Biochemist: Which residue stands out at this site on the target, the YgjP-like metallopeptidase domain-containing protein from the Chryseobacterium group?

Structural biologist: A helical glutamate, which the starting nanobody's CDR2 loop hydrogen-bonds to, beside a hydrophobic patch covered by CDR3. Every structure and outcome here is computed, and none is measured experimentally.

Biochemist: I'll number each chain sequentially, without an antibody scheme.

The target: MVIKWMEKRWGSCTRNGKITLNTELVKAPKVCIEYVMVHELCHLVIRNHTKDFYDLQAKIFPDWQKWKEKLEKTLA

The starting nanobody, our first incumbent: QVQLQESGGGLVQPGGSLRLSCAASGSSFIVIAEGWYRQVPGKERELVATILIFGSLRFADSARGRFTISRGNAKNTVYLQMNNLKPEDTAVYYCWSFVYGRGPTFTWGQGTQVTVSS

A model of the two together, with the target as the first chain:
């Protein structure tokens, strides 16, 4: 896991599973950081934001949208 | 590559308690999230509780305040403590885990029956 400043996103993940997190996440609640990690790792299973992607994400983290919205408001 | 085995299910009277255990085994892996689902016959599986990689807990409304989820000490074990059980809690309980090993995988256990009846 690598932490660096990112202009347009909260995180990314390479095909090798290397997760990069935005340094601005240090300001966010722990659960928001966990949302970013789950989101990026789900992309290793399902690349695009399809129904299947959101179904997988919700299976792991059912209230993910609440914390995505909180993250956006906290760091907006 | 990861195998999950539940235990601790059984018959209990309304108001009673049960503790379910889920043991994970397999090759080297990191747990990203894990928890419990349950299934009443004829219905889809529904989430009961989740514990996330950094310890955040998430509960279904039906479980909040009555159930707790925790990780075992140094072992790959997850517990679901169920208190004040009701007949509506009767279901097959499945543990699940989202892990990163050679890649990310979601795994179900085989299920354990919980029956709440007077």

What does Ser56His in CDR2 do?

Structural biologist: It makes a far poorer predicted binder. Ser56 touches the target's Val31 and hydrogen-bonds to that glutamate, Glu34. With histidine, the model cannot place the nanobody reliably, so the ring may fit badly in these surroundings.

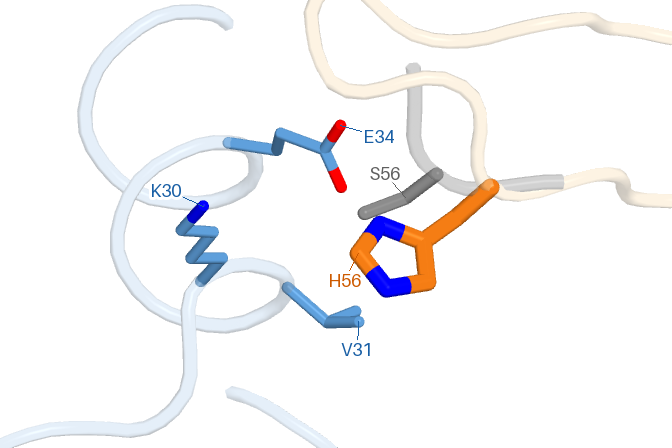
Ser56His near the target's Lys30, Val31 and Glu34, with the old side chain gray, the new orange and target residues blue. Only one of the repeated predictions is pictured each time, with dashes for its possible hydrogen bonds; the discussion ignores those that don't recur across predictions.

Biochemist: And Tyr100Ser in CDR3?

Structural biologist: It is a comparable predicted binder, so the incumbent stays. Tyr100 lies against the target's Gly17 and Leu41 and hydrogen-bonds to Asn16's backbone. Serine only grazes Leu41, but the nanobody's Pro104 now reaches that leucine, perhaps compensating.

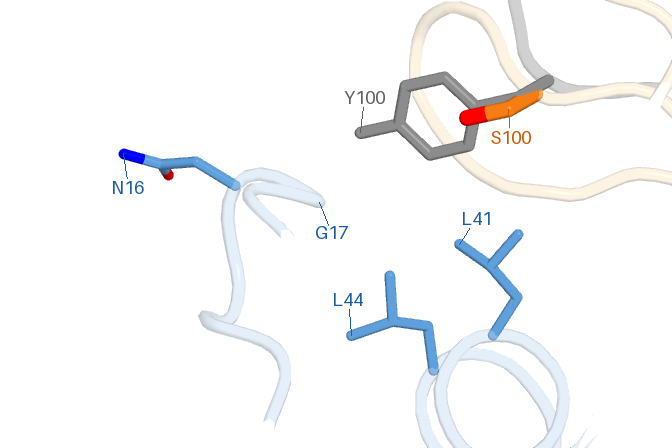
Tyr100Ser beside the target's Asn16, Gly17 and Leu41.

Biochemist: What about Ser56Lys?

Structural biologist: A much poorer predicted binder, with no dependable placement. Lysine could in principle pair with the target's Glu34, but its long chain presumably cannot reproduce serine's close hydrogen bonding.

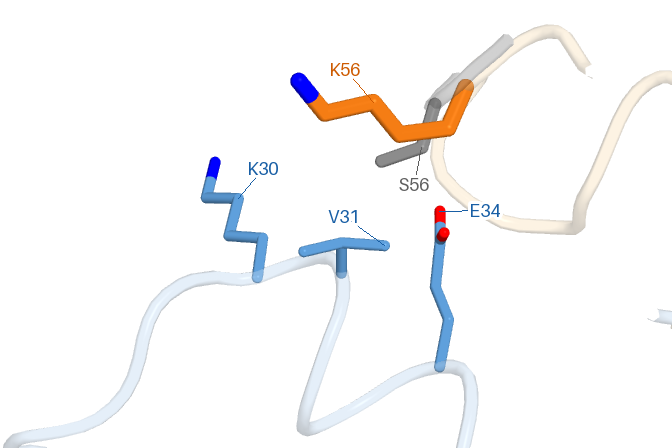
Ser56Lys near the target's Val31 and Glu34.

Biochemist: Ser56Gln together with Tyr100Ser?

Structural biologist: That candidate is also a far poorer predicted binder, its position uncertain. Since Tyr100Ser alone changes little, suspicion falls on glutamine disturbing the bonds to the target's Glu34.

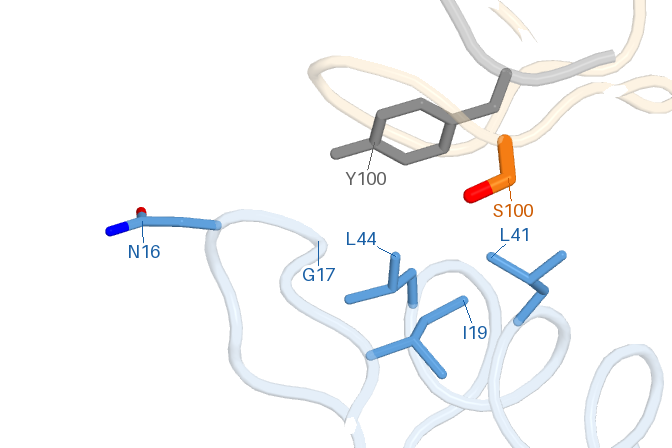
Tyr100Ser, one of the paired edits, near the target's Gly17 and Leu41.

Biochemist: How does Phe54Asn in CDR2 fare?

Structural biologist: It yields a much poorer predicted binder. Phe54 rests against the target's Lys30, Glu34 and Met37, its backbone hydrogen-bonding to the first two. No trustworthy complex emerges with asparagine, which is probably too small and polar to cover that surface.

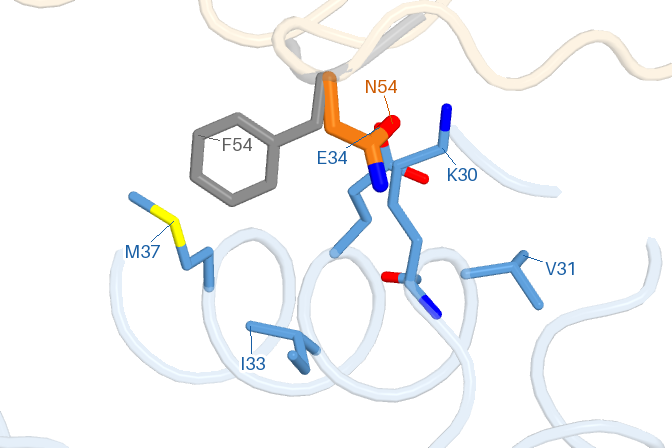
Phe54Asn, overlaid on the earlier pose, with the target's Lys30, Glu34 and Met37.

Biochemist: Leu52Tyr in CDR2, with Phe106Lys in CDR3?

Structural biologist: This is a better predicted binder and becomes the incumbent. Tyr52 keeps leucine's contacts with the target's Glu34 and Phe61, adds Val38, and hydrogen-bonds to Ile60's backbone. Lys106 retains phenylalanine's contact with Ile60 but loses Lys59. Tyrosine's ring and hydroxyl plausibly suit this partly polar spot, though neither edit is isolated.

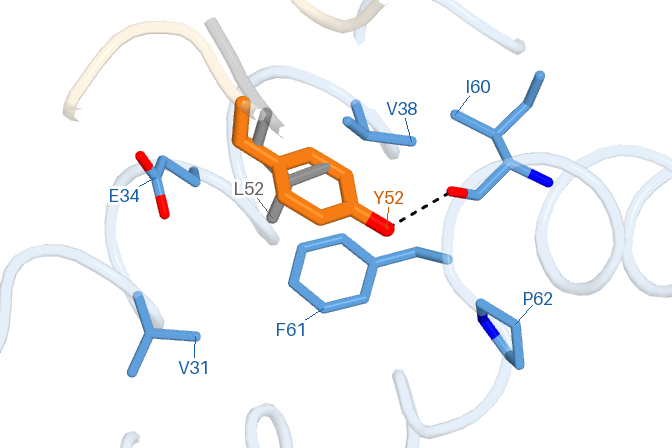
Leu52Tyr among the target's Glu34, Val38, Ile60 and Phe61.

Biochemist: Then Tyr52Arg with Lys106Arg?

Structural biologist: The pair gives a far poorer predicted binder with no settled position. Putting a charge where Tyr52 meets the target's Val38 and Phe61 seems the likelier problem, but either edit could contribute.

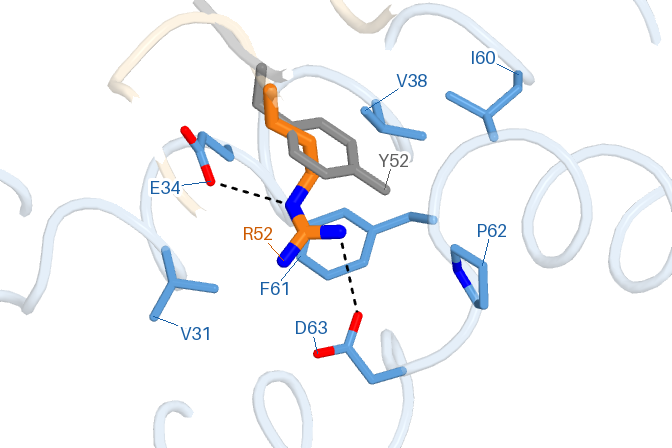
Tyr52Arg near the target's Glu34, Val38 and Phe61.

Biochemist: Ser56Tyr plus Phe98His in CDR3?

Structural biologist: A much poorer predicted binder, which the model cannot dock with confidence. Ser56 bonds to the target's Glu34, while Phe98 nestles among Val38, Leu41, Cys42 and Ile60. Histidine may be too polar for that patch, or tyrosine too bulky in serine's place.

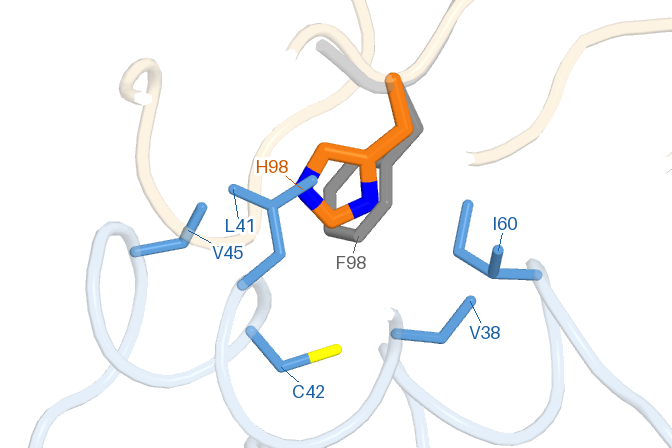
Phe98His, overlaid on the earlier pose, with the target's Val38, Leu41, Cys42 and Ile60.

Biochemist: Val99Ile, also in CDR3?

Structural biologist: As a predicted binder it is essentially unchanged, and we keep valine. Both side chains merely brush the target's Leu41, leaving the extra carbon little to do.

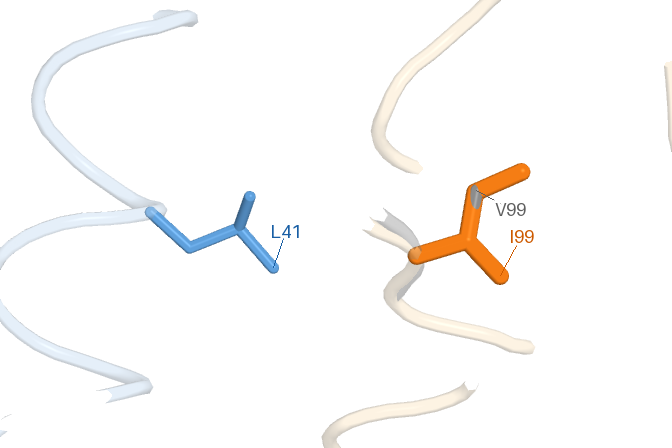
Val99Ile beside the target's Leu41.

Biochemist: And Ala33Ile in CDR1?

Structural biologist: That produces a far poorer predicted binder, without a reliable arrangement. Ala33 only just reaches the target's Ile60, so lost contacts hardly explain it. A branched side chain may crowd its neighbours.

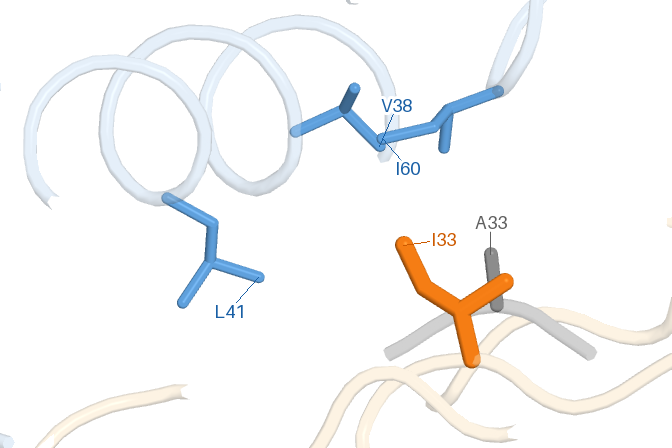
Ala33Ile near the target's Val38, Leu41 and Ile60.

Biochemist: What happens with Arg58Tyr, at the end of CDR2?

Structural biologist: We get a better predicted binder, which takes over as incumbent. Arg58 touches the target's Trp67 and forms a salt bridge with Asp63. Tyrosine gives up both and lies against Pro62 and Asp63. Aromatic rings often pack well against proline, which may outweigh a charge pair here.

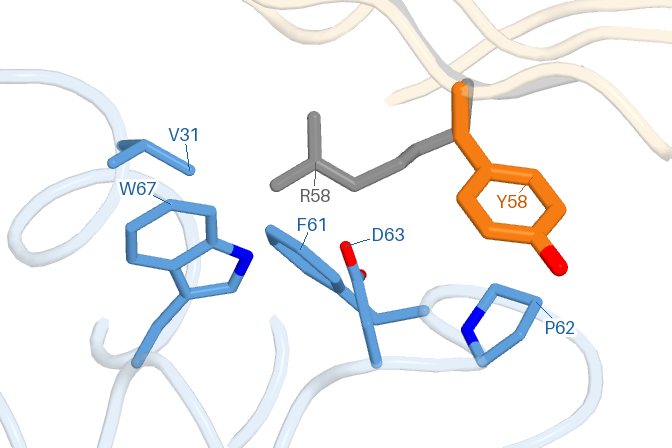
Arg58Tyr with the target's Pro62, Asp63 and Trp67.

Biochemist: Phe54Asp?

Structural biologist: A far poorer predicted binder, lacking any credible placement. Phe54 now covers the target's Ile33 as well as Met37. Aspartate removes that hydrophobic cover and would bring negative charge near Glu34.

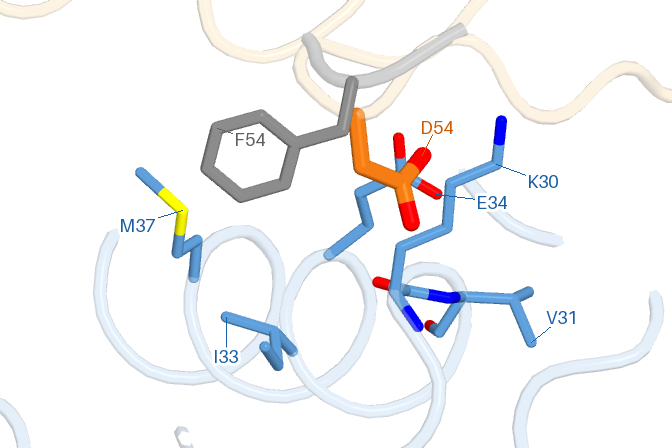
Phe54Asp, overlaid on the earlier pose, with the target's Ile33, Glu34 and Met37.

Biochemist: And Phe54Trp?

Structural biologist: It too is a much poorer predicted binder with an unresolved position. Aromatic character alone seems insufficient; the larger ring may not fit against the target's helix while the nanobody's backbone bonds to Glu34.

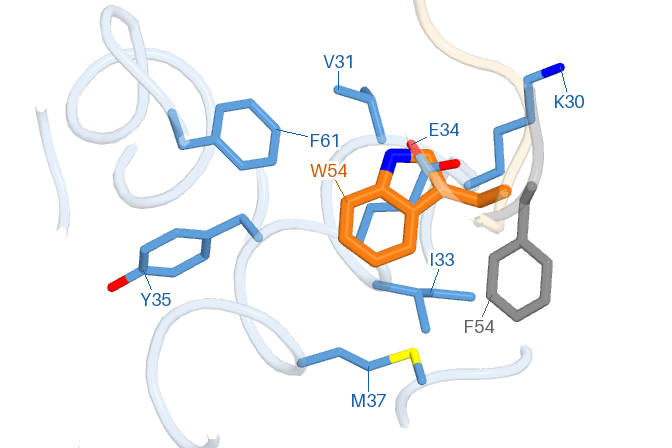
Phe54Trp, overlaid on the earlier pose, with the target's Lys30, Ile33, Glu34 and Met37.

Biochemist: Phe54Tyr combined with Tyr100Trp?

Structural biologist: The combination is a poorer predicted binder. Tyr54 keeps phenylalanine's packing but loses the backbone bond to the target's Lys30. In this incumbent, Tyr100 touches the target's Met1, Ile19, Leu41 and Leu44 and hydrogen-bonds to the backbone of Gly17 and Ile19. Tryptophan only contacts Gly17 and Leu41. Either edit could be responsible.

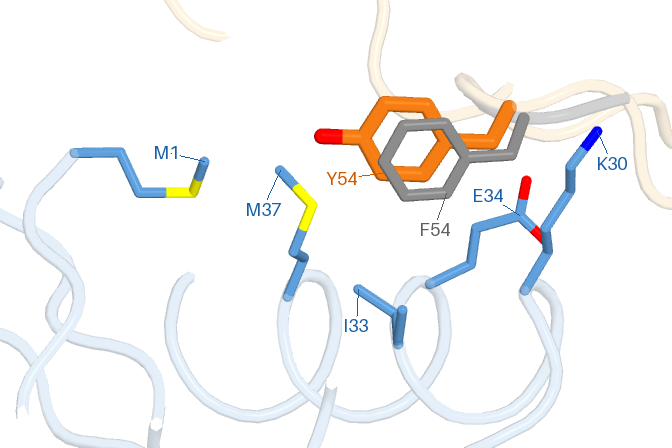
Phe54Tyr beside the target's Lys30, Ile33, Glu34 and Met37.

Biochemist: What does Ser56His do on this incumbent?

Structural biologist: Here it makes a better predicted binder and is carried forward. Histidine gives up serine's bonds to the target's Glu34, keeps Val31, and reaches Phe61 and Trp67. The starting design's Arg58 occupied those same aromatics, so Arg58Tyr may have made room, although positions 52 and 106 have changed too. The same edit can fare very differently among new neighbours.

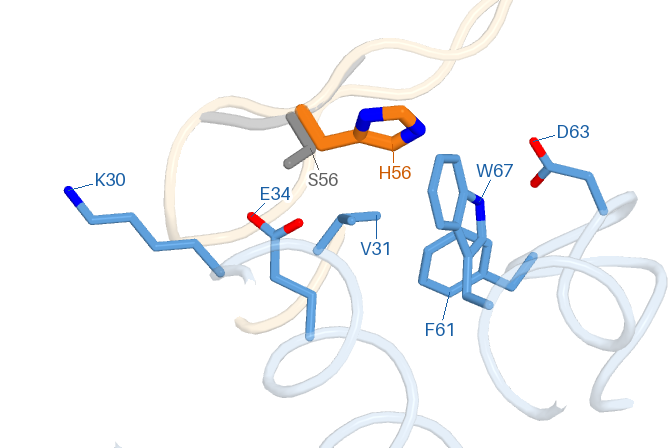
Ser56His with the target's Val31, Glu34, Phe61 and Trp67.

Biochemist: Ile32Phe in CDR1, with Tyr100Met?

Structural biologist: That leaves a poorer predicted binder. Ile32 sits against the target's Met37, Val38 and Leu41, and phenylalanine trades Val38 for Ile19. Met100 keeps Leu41 and Leu44 but loses tyrosine's hydrogen bonds to the target's strands. The two effects cannot be separated.

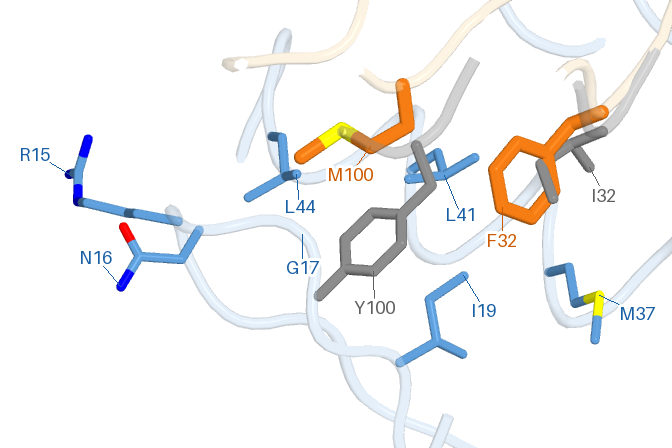
Tyr100Met and Ile32Phe near the target's Gly17, Ile19, Met37 and Leu41.

Biochemist: Ile32Glu on its own?

Structural biologist: A far poorer predicted binder. Glutamate still touches the target's Met37 and Leu41 but loses Val38, and the nanobody's Thr105 loses its contacts with Leu41 and Val45. Holding a carboxylate against hydrophobic side chains is probably costly.

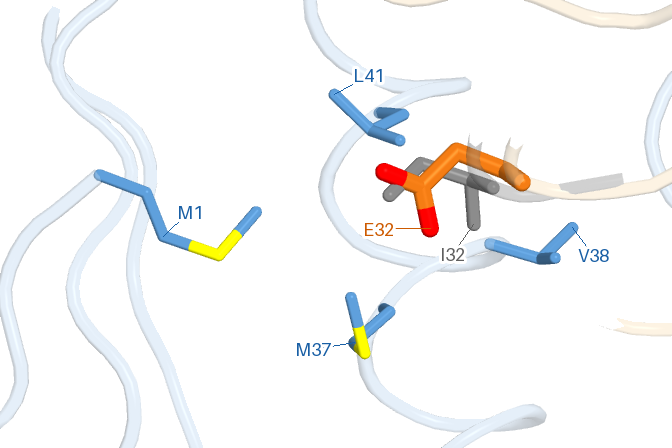
Ile32Glu against the target's Met37, Val38 and Leu41.

Biochemist: Tyr52Phe with Tyr58Arg?

Structural biologist: Together they give a much poorer predicted binder. Phe52 packs as tyrosine does but cannot hydrogen-bond to the target's Ile60. Arg58 regains the Asp63 salt bridge and loses Pro62, while the nanobody's His56 leaves Phe61 and Trp67 for Lys30 and Glu34. That fits the idea that Arg58 disfavors histidine's aromatic packing, though the missing hydroxyl may also matter.

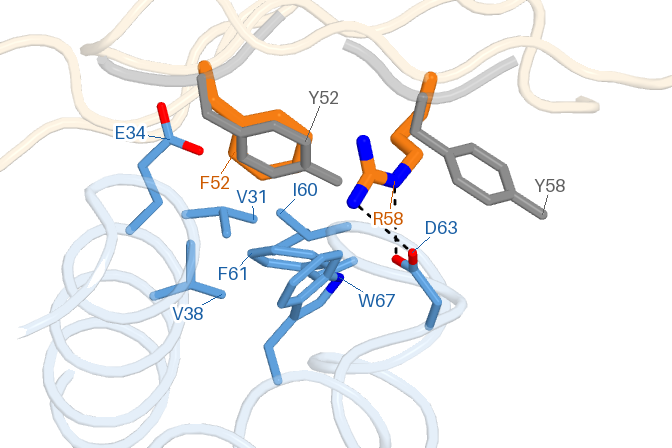
Tyr52Phe and Tyr58Arg with the target's Ile60, Phe61, Asp63 and Trp67.

Biochemist: And Pro104Arg in CDR3?

Structural biologist: It is neither a better nor a poorer predicted binder, so proline stays. In this background, neither residue makes lasting contact with the target.

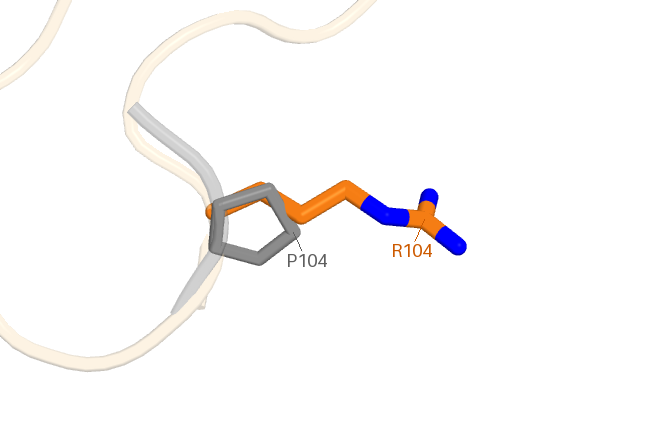
Pro104Arg, with no target residue close enough to draw.

Biochemist: Which design comes out best overall?

Structural biologist: The incumbent carrying Leu52Tyr, Ser56His, Arg58Tyr and Phe106Lys. It is a far better predicted binder than the start, with a confidently modelled interface.

Its sequence: QVQLQESGGGLVQPGGSLRLSCAASGSSFIVIAEGWYRQVPGKERELVATIYIFGHLYFADSARGRFTISRGNAKNTVYLQMNNLKPEDTAVYYCWSFVYGRGPTKTWGQGTQVTVSS

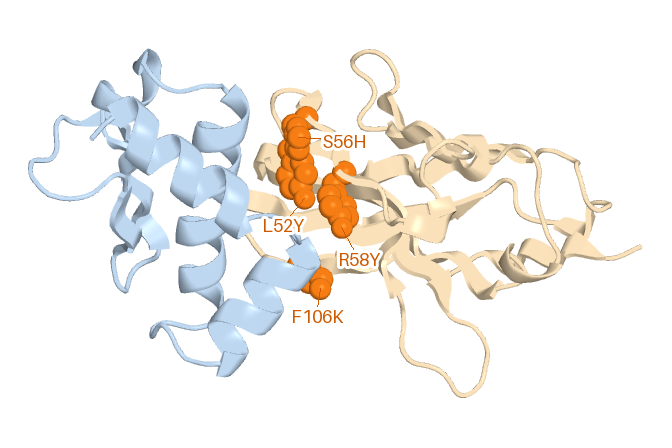
The final complex, target pale blue and nanobody pale orange, with side chains that differ from the start as orange spheres.

Biochemist: So what does this target want from a binder?

Structural biologist: The predictions favor hydrophobic cover over its helices, edged with hydrogen bonds. The nanobody's Ile32 and Phe98 cover the patch around the target's Val38 and Leu41. Phe54 fits over the target's Ile33 and Met37, and its backbone and Gly55's bond to Glu34. Tyr52 supplies a ring and a bond to the target's Ile60 backbone. Tyrosine at 58 suits the target's Pro62, and in that setting histidine at 56 suits Phe61 and Trp67. Tyr100 reaches the target's strands, although serine is tolerated there in the starting design.

The predictions argue against negative charge at the nanobody's position 32, bulk at 33, small polar residues or tryptophan at 54, and enlarging 56 while arginine occupies 58. The edits tried at 99 and 104, on the fringe, make little difference.